Target, a protein adenylyltransferase from Methanocorpusculaceae: MSEYVSIKNRVLTQLSASLSTLQTAYGIEFLALFGSVARGEDTPYSDIDLLYTFKPEFDTFDNYLALAEYLESILERKVDLVSFEYLKPRIRSNIQKDVIFCGTGKAAV

Starting design, an 88-residue minibinder: QTWQEQFYQALERKKKEYANSSNAELLEAIKKVVKHVIAFYLEHVPKDFDKKKFKALEKLLNKKVEKLFKKKDKSMKEVYNIVMNVLQ

Co-folded model of the target and the binder:
Amino acid sequence: MSEYVSIKNRVLTQLSASLSTLQTAYGIEFLALFGSVARGEDTPYSDIDLLYTFKPEFDTFDNYLALAEYLESILERKVDLVSFEYLKPRIRSNIQKDVIFCGTGKAAV
Amino acid sequence: QTWQEQFYQALERKKKEYANSSNAELLEAIKKVVKHVIAFYLEHVPKDFDKKKFKALEKLLNKKVEKLFKKKDKSMKEVYNIVMNVLQ
């Protein structure tokens, strides 16, 4: 009998391993995990919630879609991409409790 | 190339990619593209992103696209027009 194990650590490992591709091919400046997966409270049906920013020249629908499909392919789950720049301050504050920066996050800068 | 043109081209790419797939498989692929364009639009065009607004738009557009997929001919131009009429 096996119980479901949170994908938190697997997701963090996979994102870290892909960080070079995310930065060079997709122009990611900032990426962070949040939500139920970041809290280790995910279920087999949970989407993966990610905060991101793009370099300005990469901020296109084609790149957004390609990034979403790439992430869903490597993580094997639906992904909800949320722009850090457009979060309302109150929502940002609530998310802040869960946020785990992936790779070379620049939160202090 | 505008994000609207990129969205339309993405729909046509999915139709071509899924040419030998079931209607249900194409429908699910199209609903994913629509989900992502709604998310992109709400982050880049209106001033205030709202998760409730996103969920409501996705639900509305999924129903409209599902109704379209009951037709024999599934035009990506019609999908595009449905989405753009709702977002504007």

The site includes a target helix bearing Phe61, Tyr64, Leu65 and the acidic Asp62 and Glu69, beside a strand running from Val79 to Ser83. The binder meets it mainly with its first two helices. Nothing here is measured: the structures and all effects on binding are computed. Each trial alters the running best, initially the starting design.

## Trial 1

Binder Phe40, in helix 2, rests against target Thr60, Phe61 and Tyr64; the binder's loop residue Phe49 has no lasting contact. Does changing Phe40 to Asp and Phe49 to Ile disrupt association with the target?

Prediction: Yes, severely. No reliable bound arrangement emerges. A charge against aromatic rings is probably costly, though the changes are not separated.

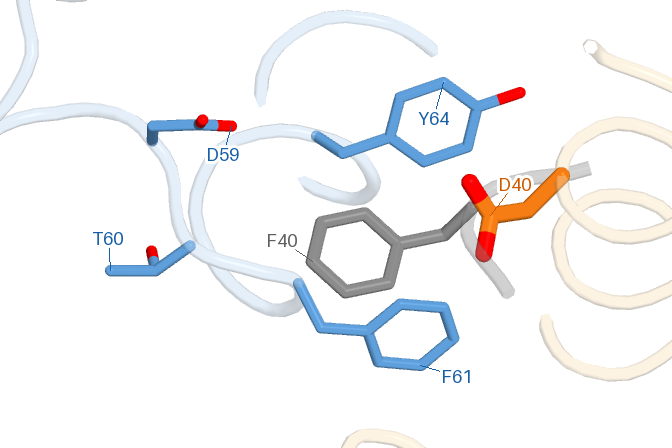
Phe40 to Asp, with the old side chain gray, the new one orange, and target Asp59, Thr60, Phe61 and Tyr64 blue. The close-ups each come from a single predicted structure, whose polar contacts are dashed; some don't hold up in repeat predictions, and the text doesn't count them.

## Trial 2

Binder Gln6, in helix 1, touches target Phe61 and Asp62 and hydrogen-bonds to their backbone; binder Phe40 also meets Phe61. Is Gln6 to Asn with Phe40 to His favourable or unfavourable for binding?

Prediction: Strongly unfavourable. The binder cannot be placed with confidence. Asn may fall short of the backbone, and His is more polar than Phe.

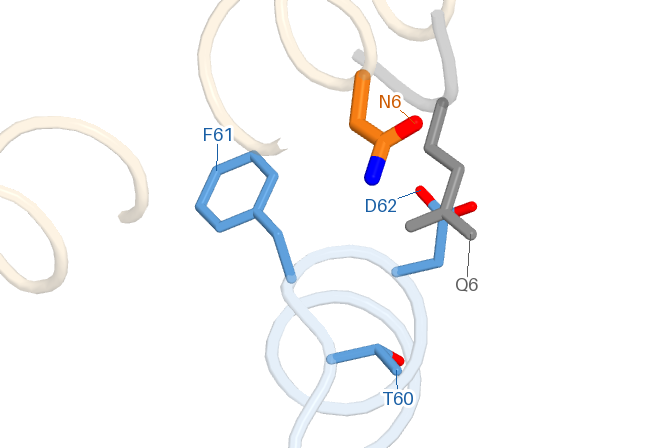
Gln6 to Asn, near target Thr60, Phe61 and Asp62.

## Trial 3

In binder helix 2, His36 lies against target Tyr64, Leu65 and Ala68, and His44 hydrogen-bonds to target Asp59. True or false: His36 to Ile with His44 to Asn alters binding very little?

Prediction: False; binding deteriorates sharply. The complex is too uncertain for contacts to explain why.

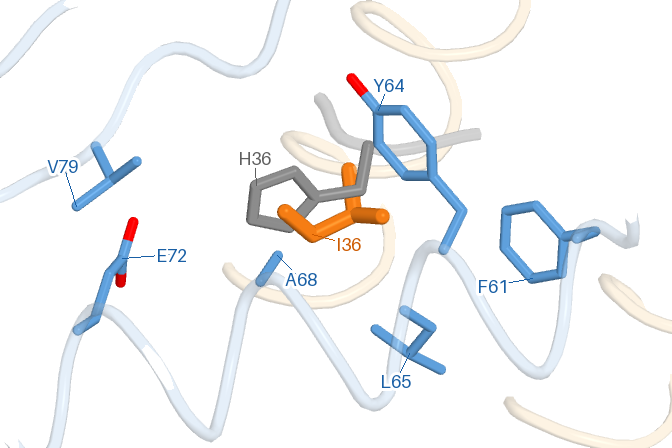
His36 to Ile, near target Tyr64, Leu65 and Ala68.

## Trial 4

Binder Trp3, in helix 1, only grazes target Phe61. Does Trp3 to Val make the binder stick better?

Prediction: No, binding stays roughly where it was. Val grazes the same ring, suggesting a peripheral position. Trp3 stays.

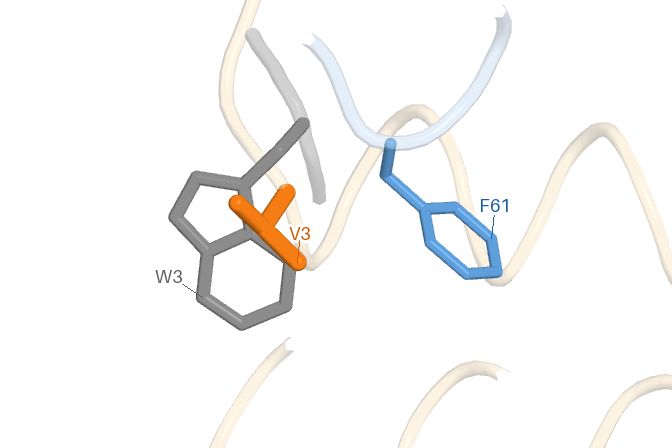
Trp3 to Val, beside target Phe61.

## Trial 5

Binder Gln6 bonds to the target backbone at Phe61 and Asp62. How does Gln6 to Arg look for binding?

Prediction: Very poor. Arg touches both residues and forms a salt bridge with Asp62, but loses the backbone hydrogen bonds, which apparently matter more.

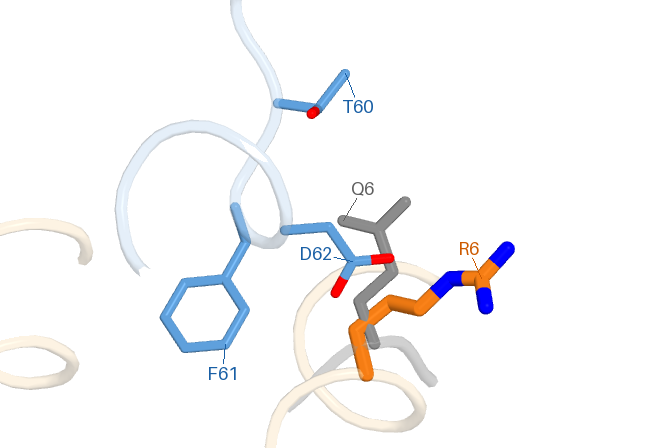
Gln6 to Arg, near target Phe61 and Asp62.

## Trial 6

Along helix 1 from Gln6 and its backbone bonds, binder Lys14 forms a salt bridge with target Glu69. Does Gln6 to Met with Lys14 to Gln disrupt association?

Prediction: Yes, greatly. No dependable complex appears. Met lacks an amide and Gln lacks a charge, so either loss could contribute.

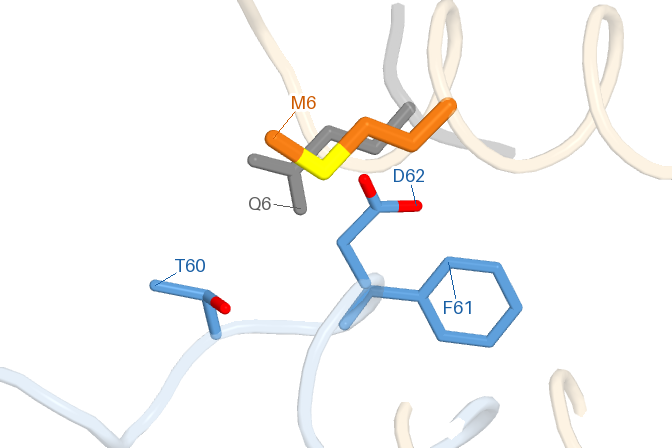
Gln6 to Met, near target Phe61 and Asp62.

## Trial 7

Binder Phe40 sits against target Thr60, Phe61 and Tyr64. Is Phe40 to His alone favourable or unfavourable?

Prediction: Strongly unfavourable. The binder's placement becomes uncertain, suggesting that this patch needs a larger, more hydrophobic ring than His offers.

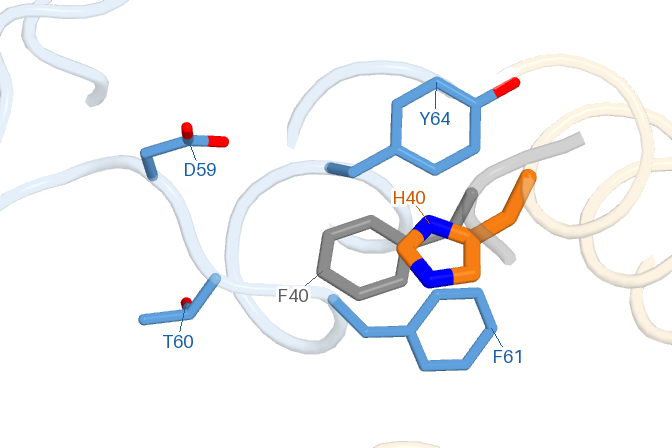
Phe40 to His, near target Phe61 and Tyr64.

## Trial 8

In binder helix 1, Phe7 leans on target Phe61, and Ala10 brushes target Phe61 and Leu65. True or false: Phe7 to Trp with Ala10 to Ser makes little difference?

Prediction: False; binding is much worse. Both keep their contacts, and the binder even gains contact with target Val82, so the contacts leave the decline unexplained.

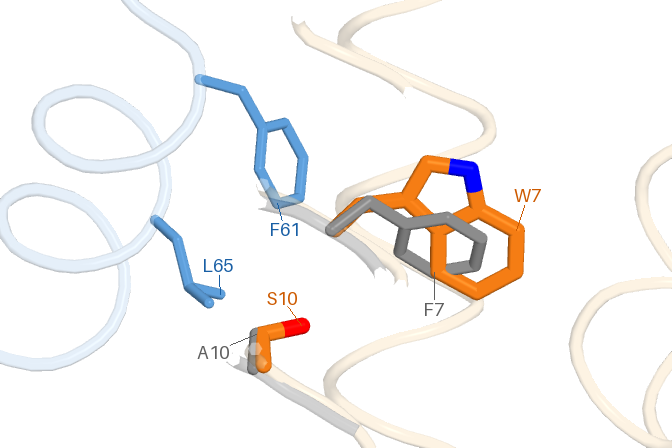
Phe7 to Trp and Ala10 to Ser, beside target Phe61 and Leu65.

## Trial 9

Binder His36 contacts target Tyr64, Leu65 and Ala68. Further along helix 2, Glu43 hydrogen-bonds to target Tyr52 and the Ser83 backbone. Does His36 to Gln with Glu43 to Asn make the binder stick better?

Prediction: Yes, and both changes enter the running best. Gln36 keeps the same partners, while Asn43 bonds to the backbone of target Leu81 and Ser83. Binder Ala39, Lys47 and Phe49 now meet target Tyr64, Tyr86 and Val82, respectively. A short, neutral amide may suit the strand's backbone, though neither change is tested alone.

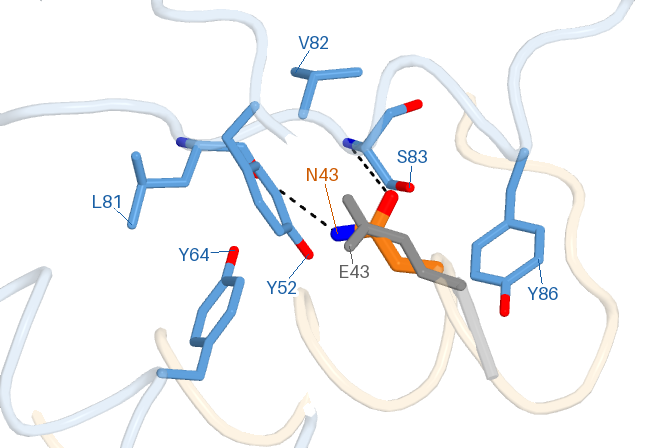
Glu43 to Asn, near target Tyr52, Leu81 and Ser83.

## Trial 10

Binder Phe40 still covers target Thr60, Phe61 and Tyr64. How does Phe40 to Arg look?

Prediction: Very poor, with no trustworthy bound structure. Like Asp and His, Arg is probably too polar for this patch.

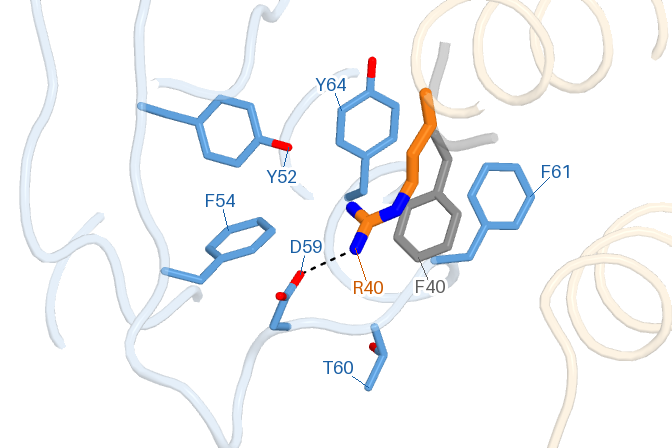
Phe40 to Arg, near target Thr60, Phe61 and Tyr64.

## Trial 11

Binder Asn43 bonds to the target strand, and binder His44 to target Asp59. Does Asn43 to Tyr with His44 to Met disrupt association?

Prediction: Yes, severely. Tyr43 lies along target Leu81, Val82 and Ser83 without hydrogen bonds, and Met44 finds no stable partner. Added bulk seemingly cannot replace the polar links.

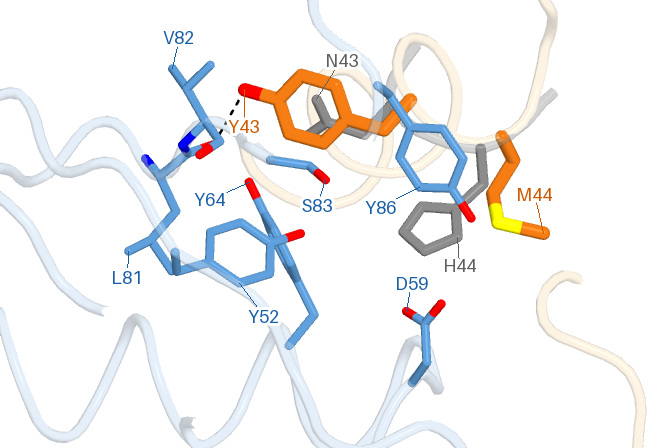
Asn43 to Tyr and His44 to Met, near target Asp59, Leu81 and Ser83.

## Trial 12

Lys47, in the binder loop after helix 2, rests on target Tyr86. Is Lys47 to Gly favourable or unfavourable?

Prediction: Favourable, and Gly47 is carried forward. It only skims target Tyr86, Leu87 and Lys88. Binder Asn43 gains a hydrogen bond to target Tyr64, while salt bridges to target Glu72 and Lys88 disappear. Glycine's backbone freedom may let the loop settle more comfortably.

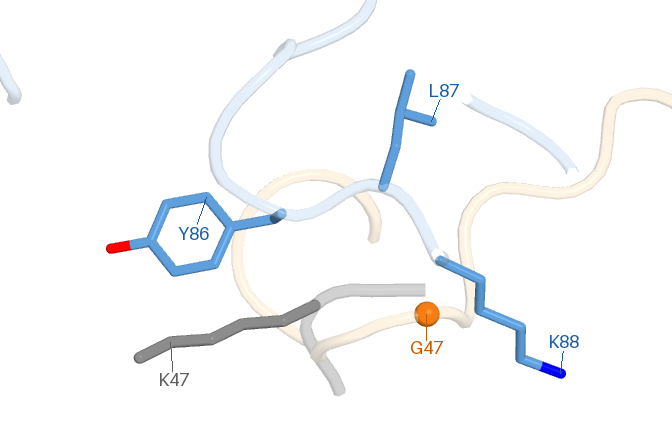
Lys47 to Gly, with the old binder overlaid on the new pose, near target Tyr86, Leu87 and Lys88.

## Trial 13

Binder Asn43 now bonds to target Tyr64 and the backbone of Leu81 and Ser83. True or false: Asn43 to Tyr alone alters binding very little?

Prediction: False; binding deteriorates greatly. Tyr touches target Leu81 and Val82 but makes none of those bonds, a loss that new contacts elsewhere apparently cannot offset.

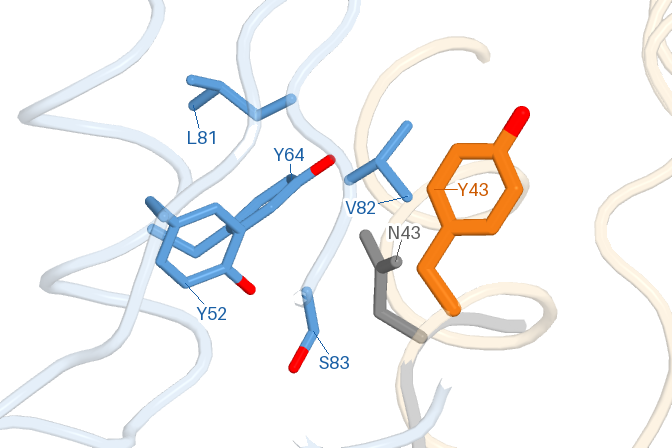
Asn43 to Tyr, near target Tyr64, Leu81 and Ser83.

## Trial 14

Binder Lys35, in helix 2, lightly touches target Glu72 and Lys78 through Asp80; binder Phe49 contacts target Val82. Does Lys35 to Arg with Phe49 to Tyr make the binder stick better?

Prediction: No, binding is about the same, and neither is kept. Arg35 forms salt bridges with target Asp47 and Asp80, and Tyr49 retains Val82. Repulsion from nearby target Lys78, or the added hydroxyl, might cancel a gain.

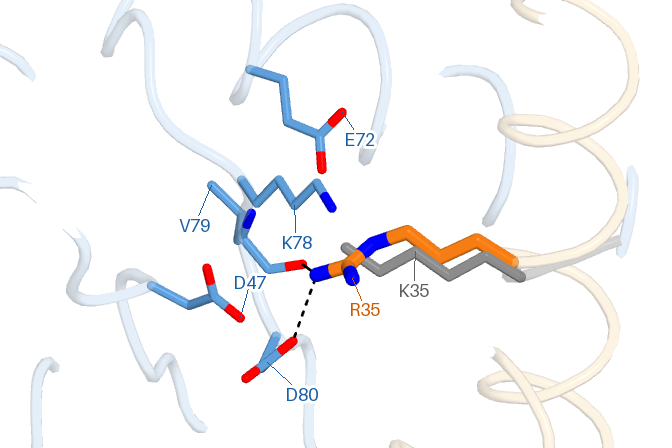
Lys35 to Arg, near target Asp47, Lys78 and Asp80.

## Trial 15

Binder Gln6 still bonds to the target backbone, and binder Lys14 pairs with target Glu69. How does Gln6 to Arg with Lys14 to Gly look?

Prediction: Very poor. Arg6 trades the backbone bonds for a salt bridge with target Asp62, and Gly14 loses contact. Both losses may matter, and glycine can also destabilize a helix.

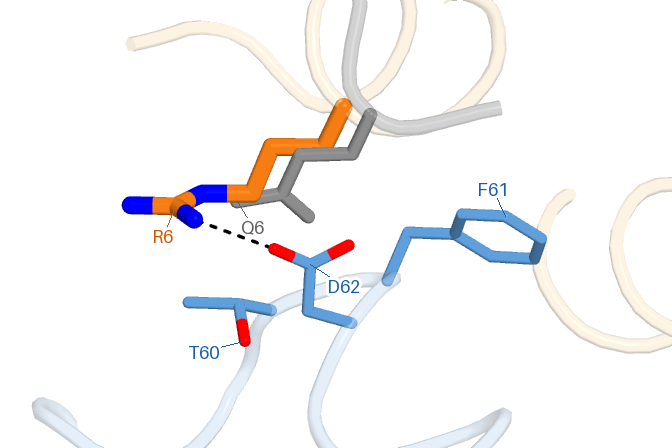
Gln6 to Arg, beside target Thr60, Phe61 and Asp62.

## Trial 16

In binder helix 1, Ala10 brushes target Phe61 and Leu65, and Arg13 forms a salt bridge with target Asp62. Does Ala10 to Ile with Arg13 to Tyr disrupt association?

Prediction: Yes, association weakens. Ile10 presses against target Phe61, Asp62 and Leu65, but Tyr13 has no lasting partner. The lost salt bridge may outweigh the extra packing.

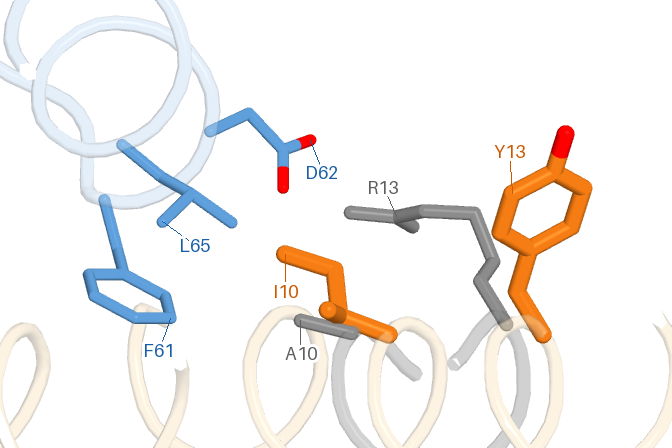
Ala10 to Ile and Arg13 to Tyr, near target Phe61, Asp62 and Leu65.

## Trial 17

Binder Lys35 only skims the target around Asp80, and binder Pro46, ending helix 2, makes no consistent contact. Is Lys35 to Arg with Pro46 to Leu favourable or unfavourable?

Prediction: Favourable; both join the running best. Arg35 forms salt bridges with target Asp47, Glu72 and Asp80 and bonds to the Val79 backbone, despite lying against positively charged target Lys78. Leu46 grazes target Lys88. Since Arg35 brings no predicted gain alongside Tyr49, replacing the rigid proline or keeping Phe49 may matter.

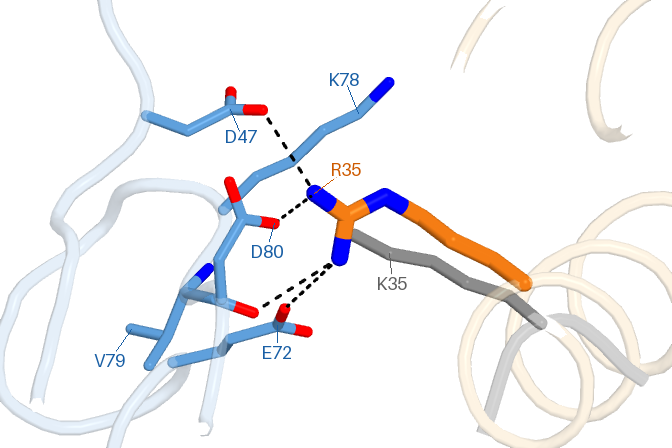
Lys35 to Arg, near target Asp47, Glu72, Val79 and Asp80.

## Trial 18

Binder Gln6 retains its bonds to the target backbone, while Asp48, in the binder loop, just reaches target Leu87 and Ile91. True or false: Gln6 to Arg with Asp48 to Met makes little difference?

Prediction: False; binding is far worse. Met48 remains marginal, and Arg6 again swaps the backbone bonds for a salt bridge with target Asp62, the likelier cause.

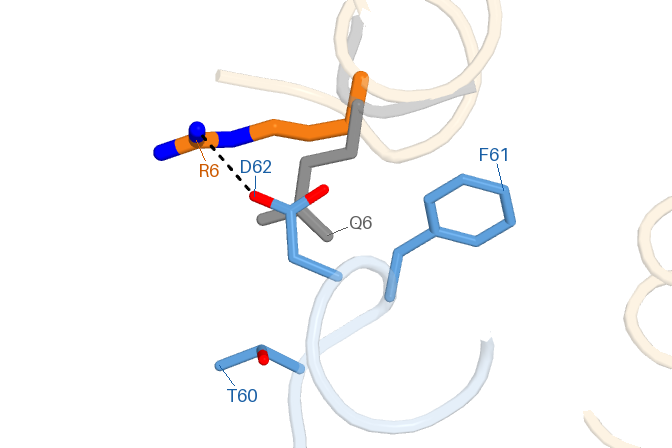
Gln6 to Arg, beside target Phe61 and Asp62.

## Trial 19

Binder Gly47 now shares a backbone hydrogen bond with target Lys88, and binder Phe49 nestles against target Phe34, Val82 and Ile95. Does Gly47 to Lys with Phe49 to Arg make the binder stick better?

Prediction: No, binding worsens. Lys47 returns to target Tyr86 without the backbone bond. Arg49 pairs with target Asp80 and keeps Val82 but leaves Phe34 and Ile95. Either loss could be responsible.

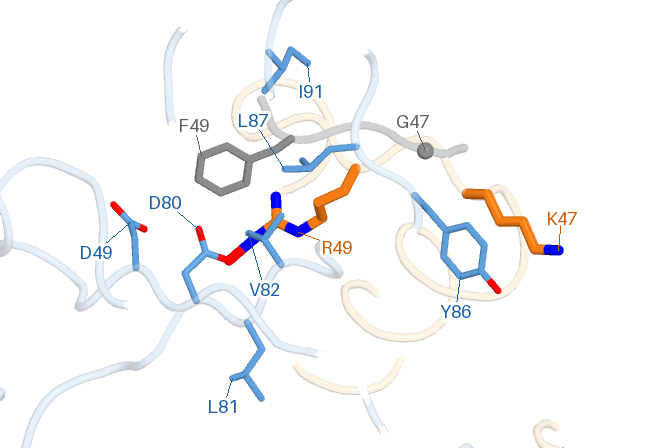
Phe49 to Arg and Gly47 to Lys, near target Asp80, Val82 and Tyr86.

## What the target wants

The overall best comes from trial 17 and is predicted to bind far better than the start. It carries Lys35 to Arg, His36 to Gln, Glu43 to Asn, Pro46 to Leu and Lys47 to Gly.

Final design: QTWQEQFYQALERKKKEYANSSNAELLEAIKKVVRQVIAFYLNHVLGDFDKKKFKALEKLLNKKVEKLFKKKDKSMKEVYNIVMNVLQ

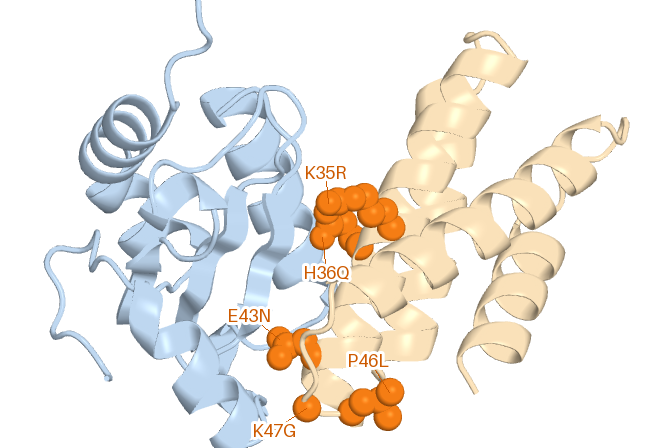
The final complex, with the target pale blue, the binder pale orange and side chains differing from the start as orange spheres.

The predictions favour a hydrophobic centre, with binder Phe40 on target Phe61 and Tyr64, supported by binder Phe7 and Val37. Around it they favour amides that reach the target backbone, at binder Gln6 and Asn43, and a flexible Gly47. Less certainly, because their changes come only in pairs, they favour positive charges at binder positions 13, 14 and 35 facing the target's acidic residues, Gln36 against its helix, and Phe49 on its hydrophobic patch around Val82.

They argue against polar or charged residues at binder position 40, a bulky Tyr at 43, and trading the backbone hydrogen bonds of Gln6 for a salt bridge.